# Side-chain changes in an antibody Fv against a DUF493 protein

The target was a DUF493 domain-containing protein from Deferribacterales, possibly a single domain of it: MEYPARFTYKMMGDDTESFRDSVNAVFVMKEVLETQERKSSSGKYVSISVTVDVEDYRELRSIYEMISQIEGLKYHL

The starting antibody Fv was: VH: EVKLEESGGGLVQPGGSMKLSCAASGFTVGNSFMDWVRQSPEKGLEWVAEIEPKSFGSAIHYAESVKGRFTVSRDDSKSSVYLQMNSLRAEDTGIYYCSGGSYSYWGQGTLVTVSA VL: QVVLTQSPGIMSASPGEKVTITCSASSSVDLLYWFQQKPGTSPKLWIYSASNLASGVPARFRGSGSGTSYSLTISRMEAEDAATYYCQQILTPPFTFGGGTKLEIK

In silico complex, binder last:
């Protein structure tokens, strides 16, 4: 992958404010270029997509790890 | 809840082959960094291989000591990652762990013994 | 490849004592992880990216360092902290581990 790169992180978790707050905290130091939400058909889960510019491999992987530590995360992309 | 379970270990003679499996639940393996890490009393923890998420291009990296002998593969439909081990040597003996989510999740390990 | 040297190899600490474990790299690394492992169990991610505590890790743990010098500190040792701790770099393949530090409770 060539850097800087525009990357979209997709996270699925419980449809709660706590989950949304956790997702926002991951990106608090980044300029967020785009955010999209999509609720599951059951209404139980939400998928949140966040697009940012990633400067290098270290940043790309650090953000991935922060997402992996979110309480309530069901699945990430 | 995320779970990883390794299987396929056992006793094998030098020069032999063995295929390890890692069954995952609670996440999609193709969206995750997936790693094989082994452990022995002599060398402690030793990284073996990593396959990147599909969104990162699914690149695969190997430790120099296993390159050309070991192959990682991934099958999303079975929620599994595999380690094909060929031309096994005594120094490949150890507990083999599957790890996911950039080391956030670990299985319990499967023992591989390479002995004449 | 990057060589990680942990120090000490083995140490003991009394309850309440401050503990410092070090990890020294043969060249600069920026992406350093720490793992805790107890006998008969798998390693657990403990600290990622040098200073961030993994989910569920007690606040008495701290990671610090940059470049070639990193440390894991326990502000007040507890019996449950007795374990082997490993550092790992994941910036440049091969993603090498340190040799481990066995921490025992007195």
């Amino acid at each position: 992958m060539e850097y800087p790169a525009r990357f979209t992180y997709k996270m699925m978790g419980d449809d709660t404010e706590s989950f949304r707050d956790s997702v926002n905290a991951v990106f608090v130091m980044k300029e967020v270029l785009e955010t999209q939400e999509r609720k599951s058909s059951s209404g139980k889960y939400v998928s949140i997509s966040v697009t940012v510019d990633v400067e290098d491999y270290r940043e790309l992987r650090s953000i991935y790890e922060m997402i992996s530590q979110i309480e309530g995360l069901k699945y990430h992309l | 809840e995320v779970k990883l379970e390794e299987s396929g270990g056992g006793l094998v003679q030098p020069g032999g082959s063995m295929k390890l499996s890692c069954a995952a639940s609670g996440f999609t393996v193709g969206n995750s960094f997936m790693d094989w890490v082994r452990q022995s009393p002599e060398k402690g923890l030793e990284w073996v291989a990593e396959i990147e998420p599909k969104s990162f291009g699914s690149a695969i990296h190997y430790a120099e000591s296993v390159k050309g002998r070991f192959t990682v593969s991934r099958d999303d439909s079975k929620s599994s990652v595999y380690l094909q081990m060929n031309s096994l040597r005594a120094e490949d003996t150890g507990i083999y762990y599957c790890s996911g989510g950039s080391y956030s999740y670990w299985g319990q390990g499967t023992l591989v013994t390479v002995s004449a | 490849q990057v060589v990680l040297t942990q120090s000490p190899g083995i140490m003991s600490a009394s309850p309440g004592e401050k503990v410092t474990i070090t990890c020294s790299a043969s060249s600069s690394v920026d992406l350093l992880y720490w793992f805790q492992q107890k006998p008969g169990t798998s390693p657990k991610l403990w600290i990622y990216s040098a200073s961030n505590l993994a989910s569920g890790v007690p606040a008495r743990f701290r990671g610090s360092g940059s470049g070639t010098s990193y440390s894991l500190t326990i502000s007040r040792m507890e019996a449950e902290d007795a374990a082997t701790y490993y550092c790992q770099q994941i910036l440049t393949p091969p993603f090498t581990f340190g040799g481990g530090t066995k921490l025992e409770i007195k």

The site centered on a target helix running through Tyr57, Arg58, Leu60, Arg61, Tyr64, Glu65 and Gln69, with Phe7, Tyr75 and His76 on nearby strands and Leu77 at the chain's end. Binder residues are always marked VH or VL and numbered sequentially along each chain; unmarked residues are the target's.

All structures and verdicts on binding here came from computation, not experiment. Each mutant was compared with the template, the best design up to that point.

## VL Phe95 to Tyr

The predicted effect of VL Phe95 to Tyr was positive. In CDR-L3, the phenylalanine had only grazed Tyr57 and Arg61. Tyrosine kept the ring and added a hydroxyl that hydrogen-bonded to Tyr57, a plausible source of the gain. VH Phe27 also settled against Tyr75. This mutant became the template.

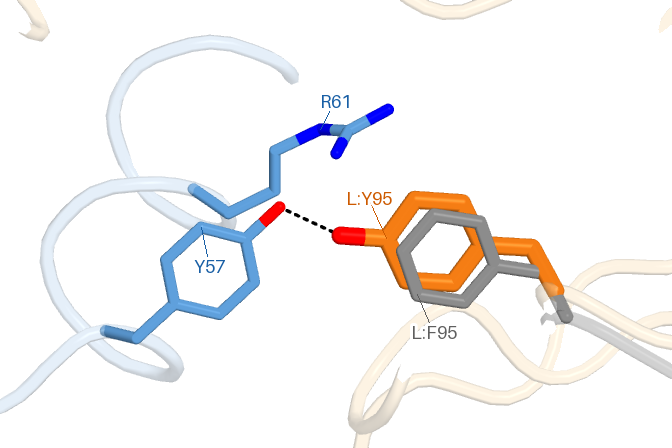
VL Phe95 to Tyr near Tyr57 and Arg61, with the old side chain gray, the new one orange and target residues blue. Each close-up shows one of several predicted models, with close polar atoms joined by dashes; the description keeps to bonds found in a majority of the models.

## VL Ile90 to Thr and VL Leu91 to Asp

Together, VL Ile90 to Thr and VL Leu91 to Asp were computed to be strongly unfavorable. The aspartate made a salt bridge with Arg58, but the threonine gave up the isoleucine's packing on Arg61, and VL Tyr33 lost hold of Glu65. Exposed charge pairs compete with water and may repay little.

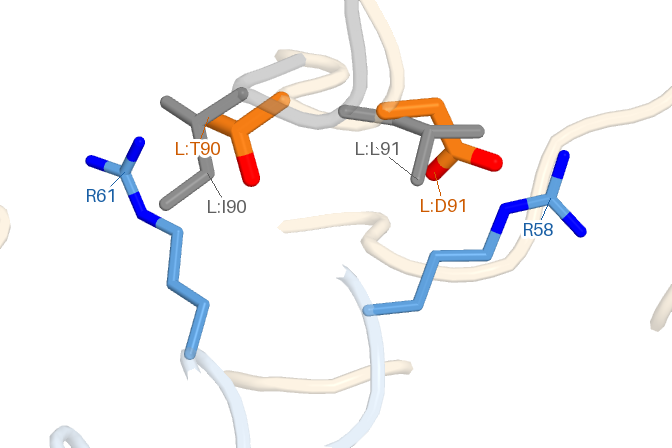
VL Ile90 to Thr and VL Leu91 to Asp, with Arg58 and Arg61.

## VH Phe56 to Val

Changing VH Phe56 to Val had a negative predicted effect. The smaller CDR-H2 side chain still packed on Phe7, Leu60 and Tyr64, and also reached Met1. VH Ser102 slipped off Tyr64, but other contacts formed nearby, so the contacts did not clearly explain the decline.

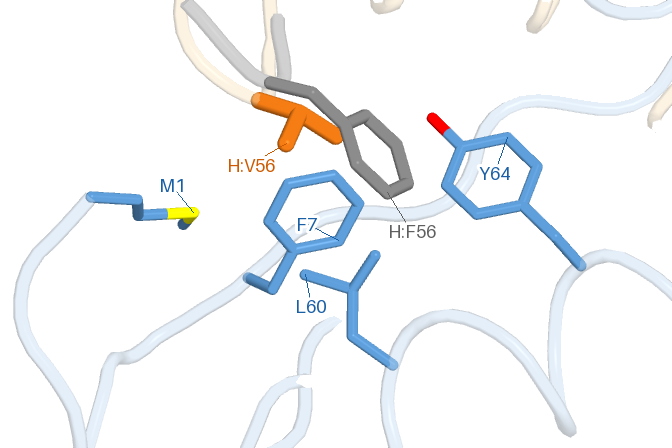
VH Phe56 to Val among Met1, Phe7, Leu60 and Tyr64.

## VH Ser102 to Val

VH Ser102 to Val was computed to be highly unfavorable, and no reliable complex emerged. This CDR-H3 serine had hydrogen-bonded to Arg61 and Glu65 while resting on Tyr64. Valine has no hydroxyl, and this template may have depended on those bonds to fix its position.

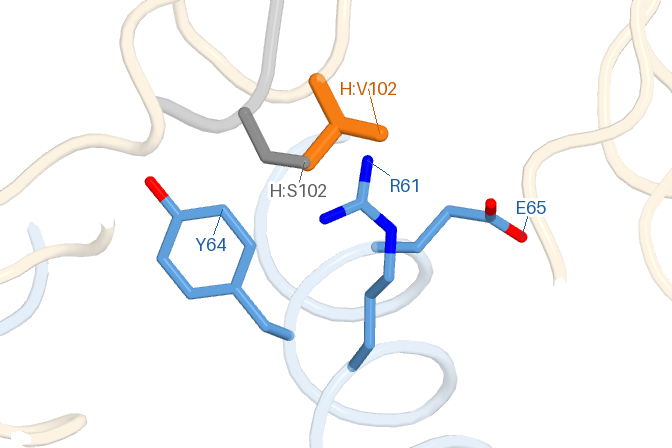
VH Ser102 to Val beside Arg61, Tyr64 and Glu65.

## VH Tyr103 to Val and VL Ile90 to Val

Pairing VH Tyr103 to Val with VL Ile90 to Val had a large negative predicted effect. The tyrosine's light touch on Arg61 vanished, VL Val90 only brushed that arginine, and VL Leu31 came away from Arg58 and Arg61. Shrinking both side chains may have left the arginine's long stem poorly covered.

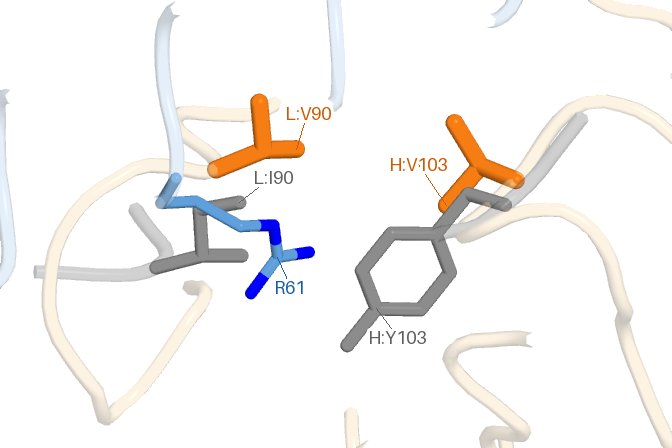
VH Tyr103 to Val and VL Ile90 to Val around Arg61.

## VH Phe56 to Tyr and VH Tyr103 to Pro

The mutant carrying VH Phe56 to Tyr and VH Tyr103 to Pro was computed to be very unfavorable. VH Tyr56 kept the old ring's partners and added Tyr9. The proline lay loosely near Ser68 and Gln69, and VH Ser102 lost its bond to Arg61. Proline restricts the backbone and may have reshaped CDR-H3, though neither change was tested alone.

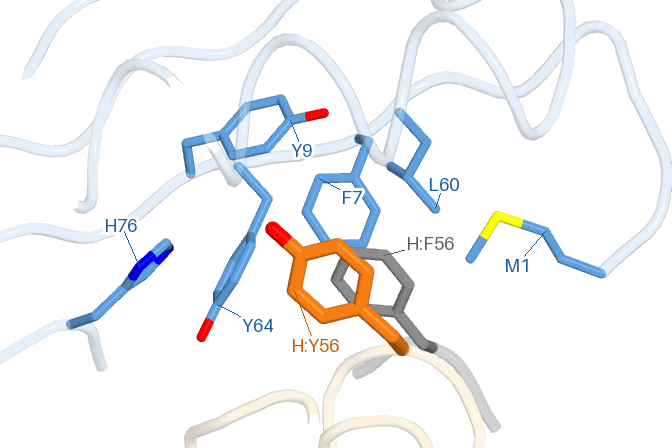
VH Phe56 to Tyr with Phe7, Tyr9, Leu60 and Tyr64.

## VH Pro53 to Leu and VH Ser102 to Asn

For VH Pro53 to Leu with VH Ser102 to Asn, the predicted effect was sharply negative. The Fv could not be placed with confidence, leaving no new contacts to read. Losing the proline near Tyr64 could have loosened CDR-H2, and asparagine, although polar, need not reproduce serine's bonds to Arg61 and Glu65.

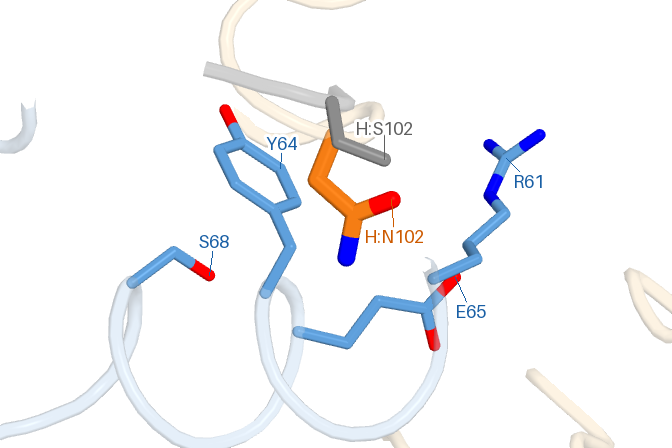
VH Ser102 to Asn near Arg61, Tyr64, Glu65 and Ser68.

## VH Phe56 to Trp and VL Leu31 to Ile

VH Phe56 to Trp plus VL Leu31 to Ile was computed to be severely unfavorable, with no dependable binding geometry. Tryptophan may have been too bulky for the patch at Phe7, Leu60 and Tyr64. Alternatively, isoleucine's earlier branch point may have disturbed the leucine's fit against Arg58 and Arg61.

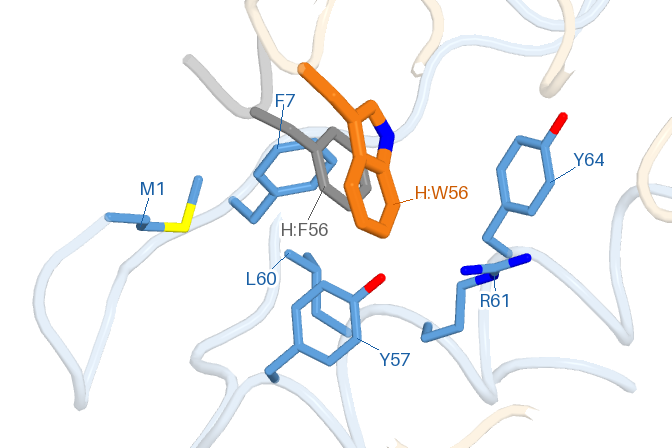
VH Phe56 to Trp with Phe7, Leu60, Tyr64 and neighboring target residues.

## VH Ser102 to Ile and VL Leu31 to Phe

A strongly negative effect was predicted for VH Ser102 to Ile with VL Leu31 to Phe. The isoleucine packed on Arg61, Tyr64 and Glu65 without the serine's hydrogen bonds. In CDR-L1, the phenylalanine left the arginines for Ser62, Glu65 and Met66, while framework residue VL Tyr48 lost the latter two. The new ring may have displaced a useful one.

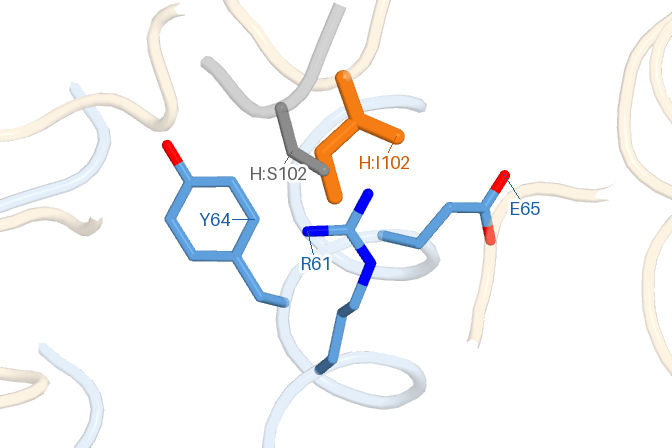
VH Ser102 to Ile against Arg61, Tyr64 and Glu65.

## VH Pro53 to Ile and VL Ser55 to Asn

Combining VH Pro53 to Ile and VL Ser55 to Asn was computed to be markedly unfavorable. VL Asn55 kept the serine's bond to Gln69, which used the binder's backbone. VH Ile53 packed on Phe7 and Tyr64, but VH Phe56 lost Tyr64, suggesting competition for the same surface.

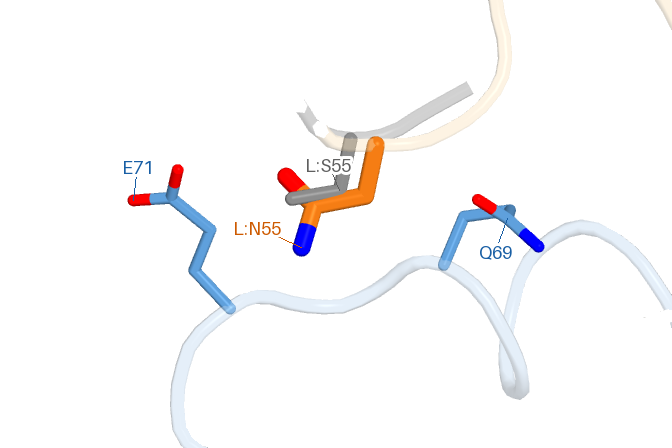
VL Ser55 to Asn near Gln69 and Glu71.

## VH Asn31 to Asp and VL Tyr95 to Val

The predicted effect of VH Asn31 to Asp with VL Tyr95 to Val was negative and large. The Fv shifted on the target. The aspartate's backbone bonded to Tyr64, but the asparagine's packing on Leu77 was gone. VL Val95 made no consistent contact, forfeiting the bond to Tyr57. Either loss could have contributed.

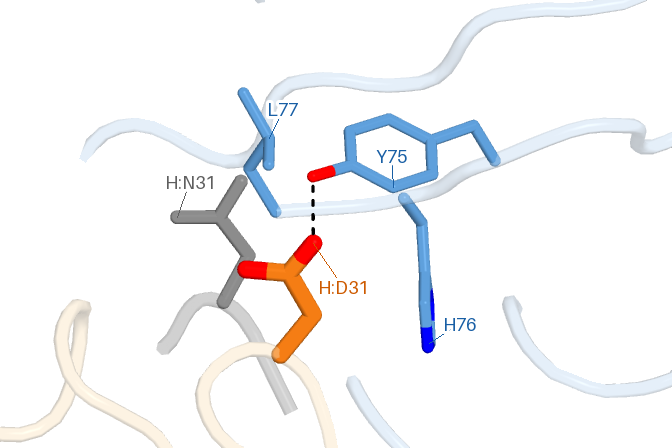
VH Asn31 to Asp with Tyr75, His76 and Leu77.

## VH Ser32 to Tyr and VH Ser102 to Val

VH Ser32 to Tyr together with VH Ser102 to Val was computed to be favorable. In CDR-H1, the serine had scarcely reached Tyr64, whereas the tyrosine packed on His76 and hydrogen-bonded to its backbone. The backbone of VH Gly26 also bonded to Tyr75, and VH Val102 packed on Tyr64 and Glu65.

That valine alone had fared badly on the same template, so the tyrosine made the difference between the two mutants. A grip on the strand probably made the bonds of VH Ser102 dispensable. Both changes were carried forward.

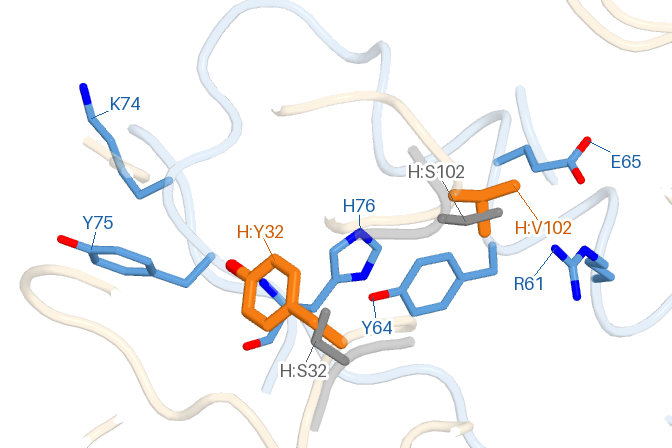
VH Ser32 to Tyr and VH Ser102 to Val, with Arg61, Tyr64, Glu65, Tyr75 and His76.

## VH Phe56 to Val and VL Ile90 to Thr

On the new template, VH Phe56 to Val with VL Ile90 to Thr had a positive predicted effect. The valine retained Phe7, Leu60 and Tyr64, while the threonine only skimmed Arg61. VH Phe33 spread onto Tyr57 and Leu60, and VH Asn31 traded its bond to Tyr64 for one to the His76 backbone.

Smaller side chains may have let the Fv settle differently. Each change had appeared in an unfavorable mutant before, so context evidently mattered, and neither could be credited alone. This mutant became the template.

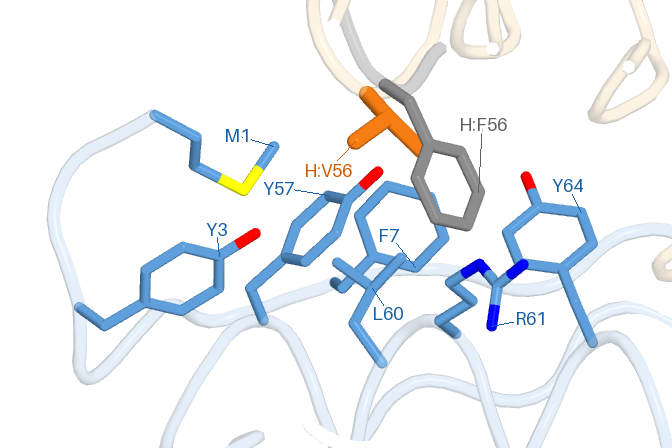
VH Phe56 to Val with Phe7, Tyr57, Leu60, Arg61 and Tyr64.

## VL Leu31 to Glu

VL Leu31 to Glu was computed to be roughly neutral and was not kept. The leucine had packed on Arg58 and Ser62; the glutamate stayed on Arg58 and added a salt bridge. Meanwhile VH Tyr103 lost a bond to Arg61 and VL Tyr33 left Glu65, perhaps cancelling any gain.

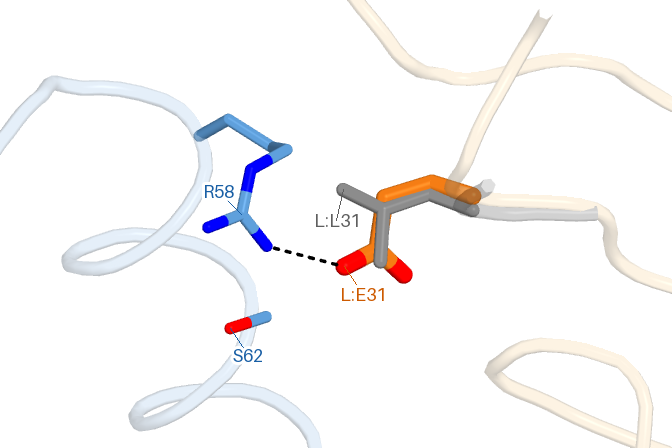
VL Leu31 to Glu beside Arg58 and Ser62.

## VH Asp35 to Trp and VL Ala54 to His

With VH Asp35 to Trp and VL Ala54 to His, the predicted effect was heavily negative. The histidine bonded to Gln69, which alanine had hardly reached. The tryptophan, like the aspartate, only grazed Arg61, while VH Glu50, VH Glu52 and VH Pro53 lost packing on the helix. Its bulk may have pushed CDR-H2 out of place.

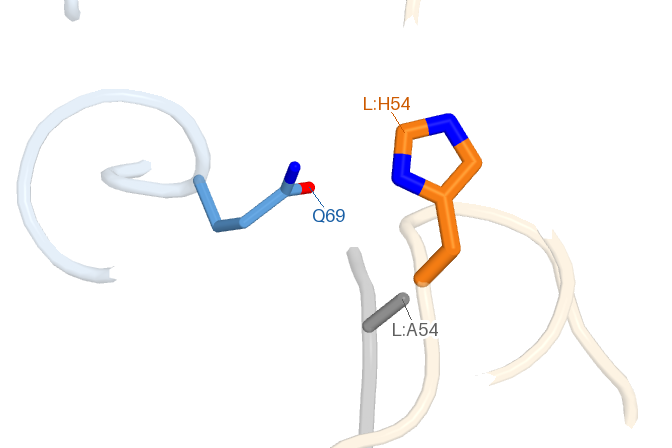
VL Ala54 to His next to Gln69.

## VH Phe33 to Asn and VL Leu91 to Ala

The combination of VH Phe33 to Asn and VL Leu91 to Ala was computed to be deeply unfavorable, and no trustworthy pose was found. The phenylalanine had spanned Tyr57, Leu60, Arg61 and Tyr64, a surface that a small polar amide could hardly cover. The leucine's packing on Arg58 may also have mattered.

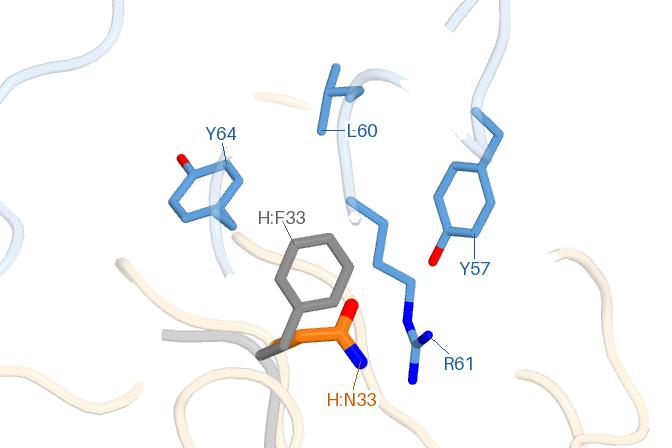
VH Phe33 to Asn, laid onto the template's pose, with Tyr57, Leu60, Arg61 and Tyr64.

## VH Gly26 to Met and VH Ser104 to Arg

VH Gly26 to Met with VH Ser104 to Arg had essentially no predicted effect. The methionine bonded to Tyr75 through its backbone. The arginine exchanged the serine's bonds to Glu65 and Gln69 for packing on Ser68 and a bond to its backbone. The trades apparently balanced, and the template stayed.

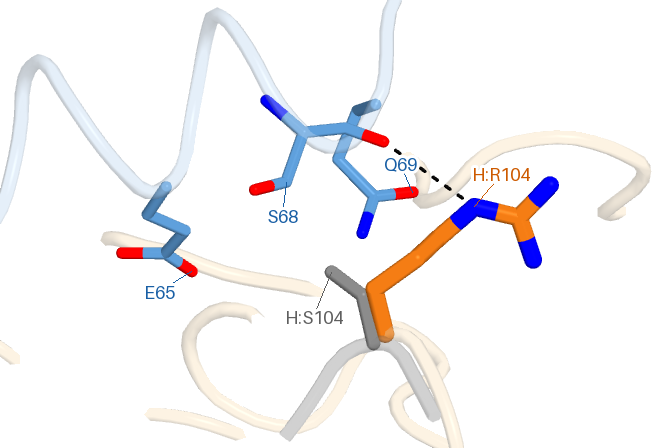
VH Ser104 to Arg near Glu65, Ser68 and Gln69.

## VL Asp30 to Glu

The predicted effect of VL Asp30 to Glu was neutral, leaving the template unchanged. Both acids formed a salt bridge with Arg58, whose flexible side chain could presumably accommodate either length.

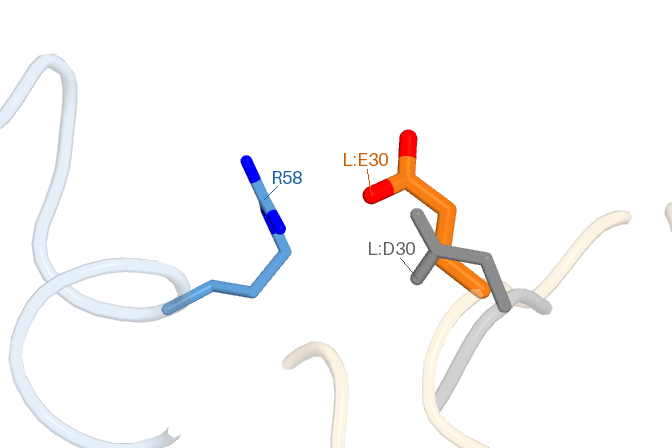
VL Asp30 to Glu with Arg58.

## The final design and what this target favors

The best design carried VH Tyr32, VH Val56, VH Val102, VL Thr90 and VL Tyr95. Its interface was confidently modelled and computed to be far more favorable than the starting one. Its sequence was: VH: EVKLEESGGGLVQPGGSMKLSCAASGFTVGNYFMDWVRQSPEKGLEWVAEIEPKSVGSAIHYAESVKGRFTVSRDDSKSSVYLQMNSLRAEDTGIYYCSGGVYSYWGQGTLVTVSA VL: QVVLTQSPGIMSASPGEKVTITCSASSSVDLLYWFQQKPGTSPKLWIYSASNLASGVPARFRGSGSGTSYSLTISRMEAEDAATYYCQQTLTPPYTFGGGTKLEIK

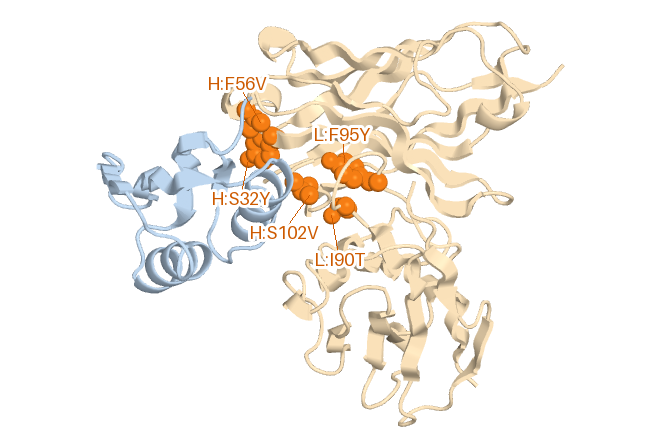
The final complex, with the target pale blue, the binder pale orange and side chains that differ from the start as orange spheres.

The predictions favored a binder that held both the helix and the strand at His76. On the strand, VH Tyr32 offered a ring and a hydrogen bond, supported by VH Asn31 and by VH Phe27 on Tyr75. On the helix, aromatic VH Phe33 covered the central surface, while compact, nonpolar VH Val56 sufficed for Phe7, Leu60 and Tyr64.

Arg61 was met by a salt bridge from VH Glu50, a hydrogen bond from VH Tyr103, and packing from VH Val102 and VL Tyr95. The latter no longer bonded to Tyr57; VH Glu50 did. Arg58 accepted either acid at VL position 30, and a further acid brought no gain. Glu65 and Gln69 suited the ring of VL Tyr48 and the hydroxyl of VH Ser104.

The predictions argued against removing the hydroxyl of VH Ser102 without the strand contact from VH Tyr32. With less certainty, since the changes came in pairs, they disfavored replacing VH Phe33, VH Pro53 or VH Tyr103, and adding large rings at VH positions 35 and 56 or VL position 31. New contacts were a poor guide by themselves, because they often came at the expense of existing ones.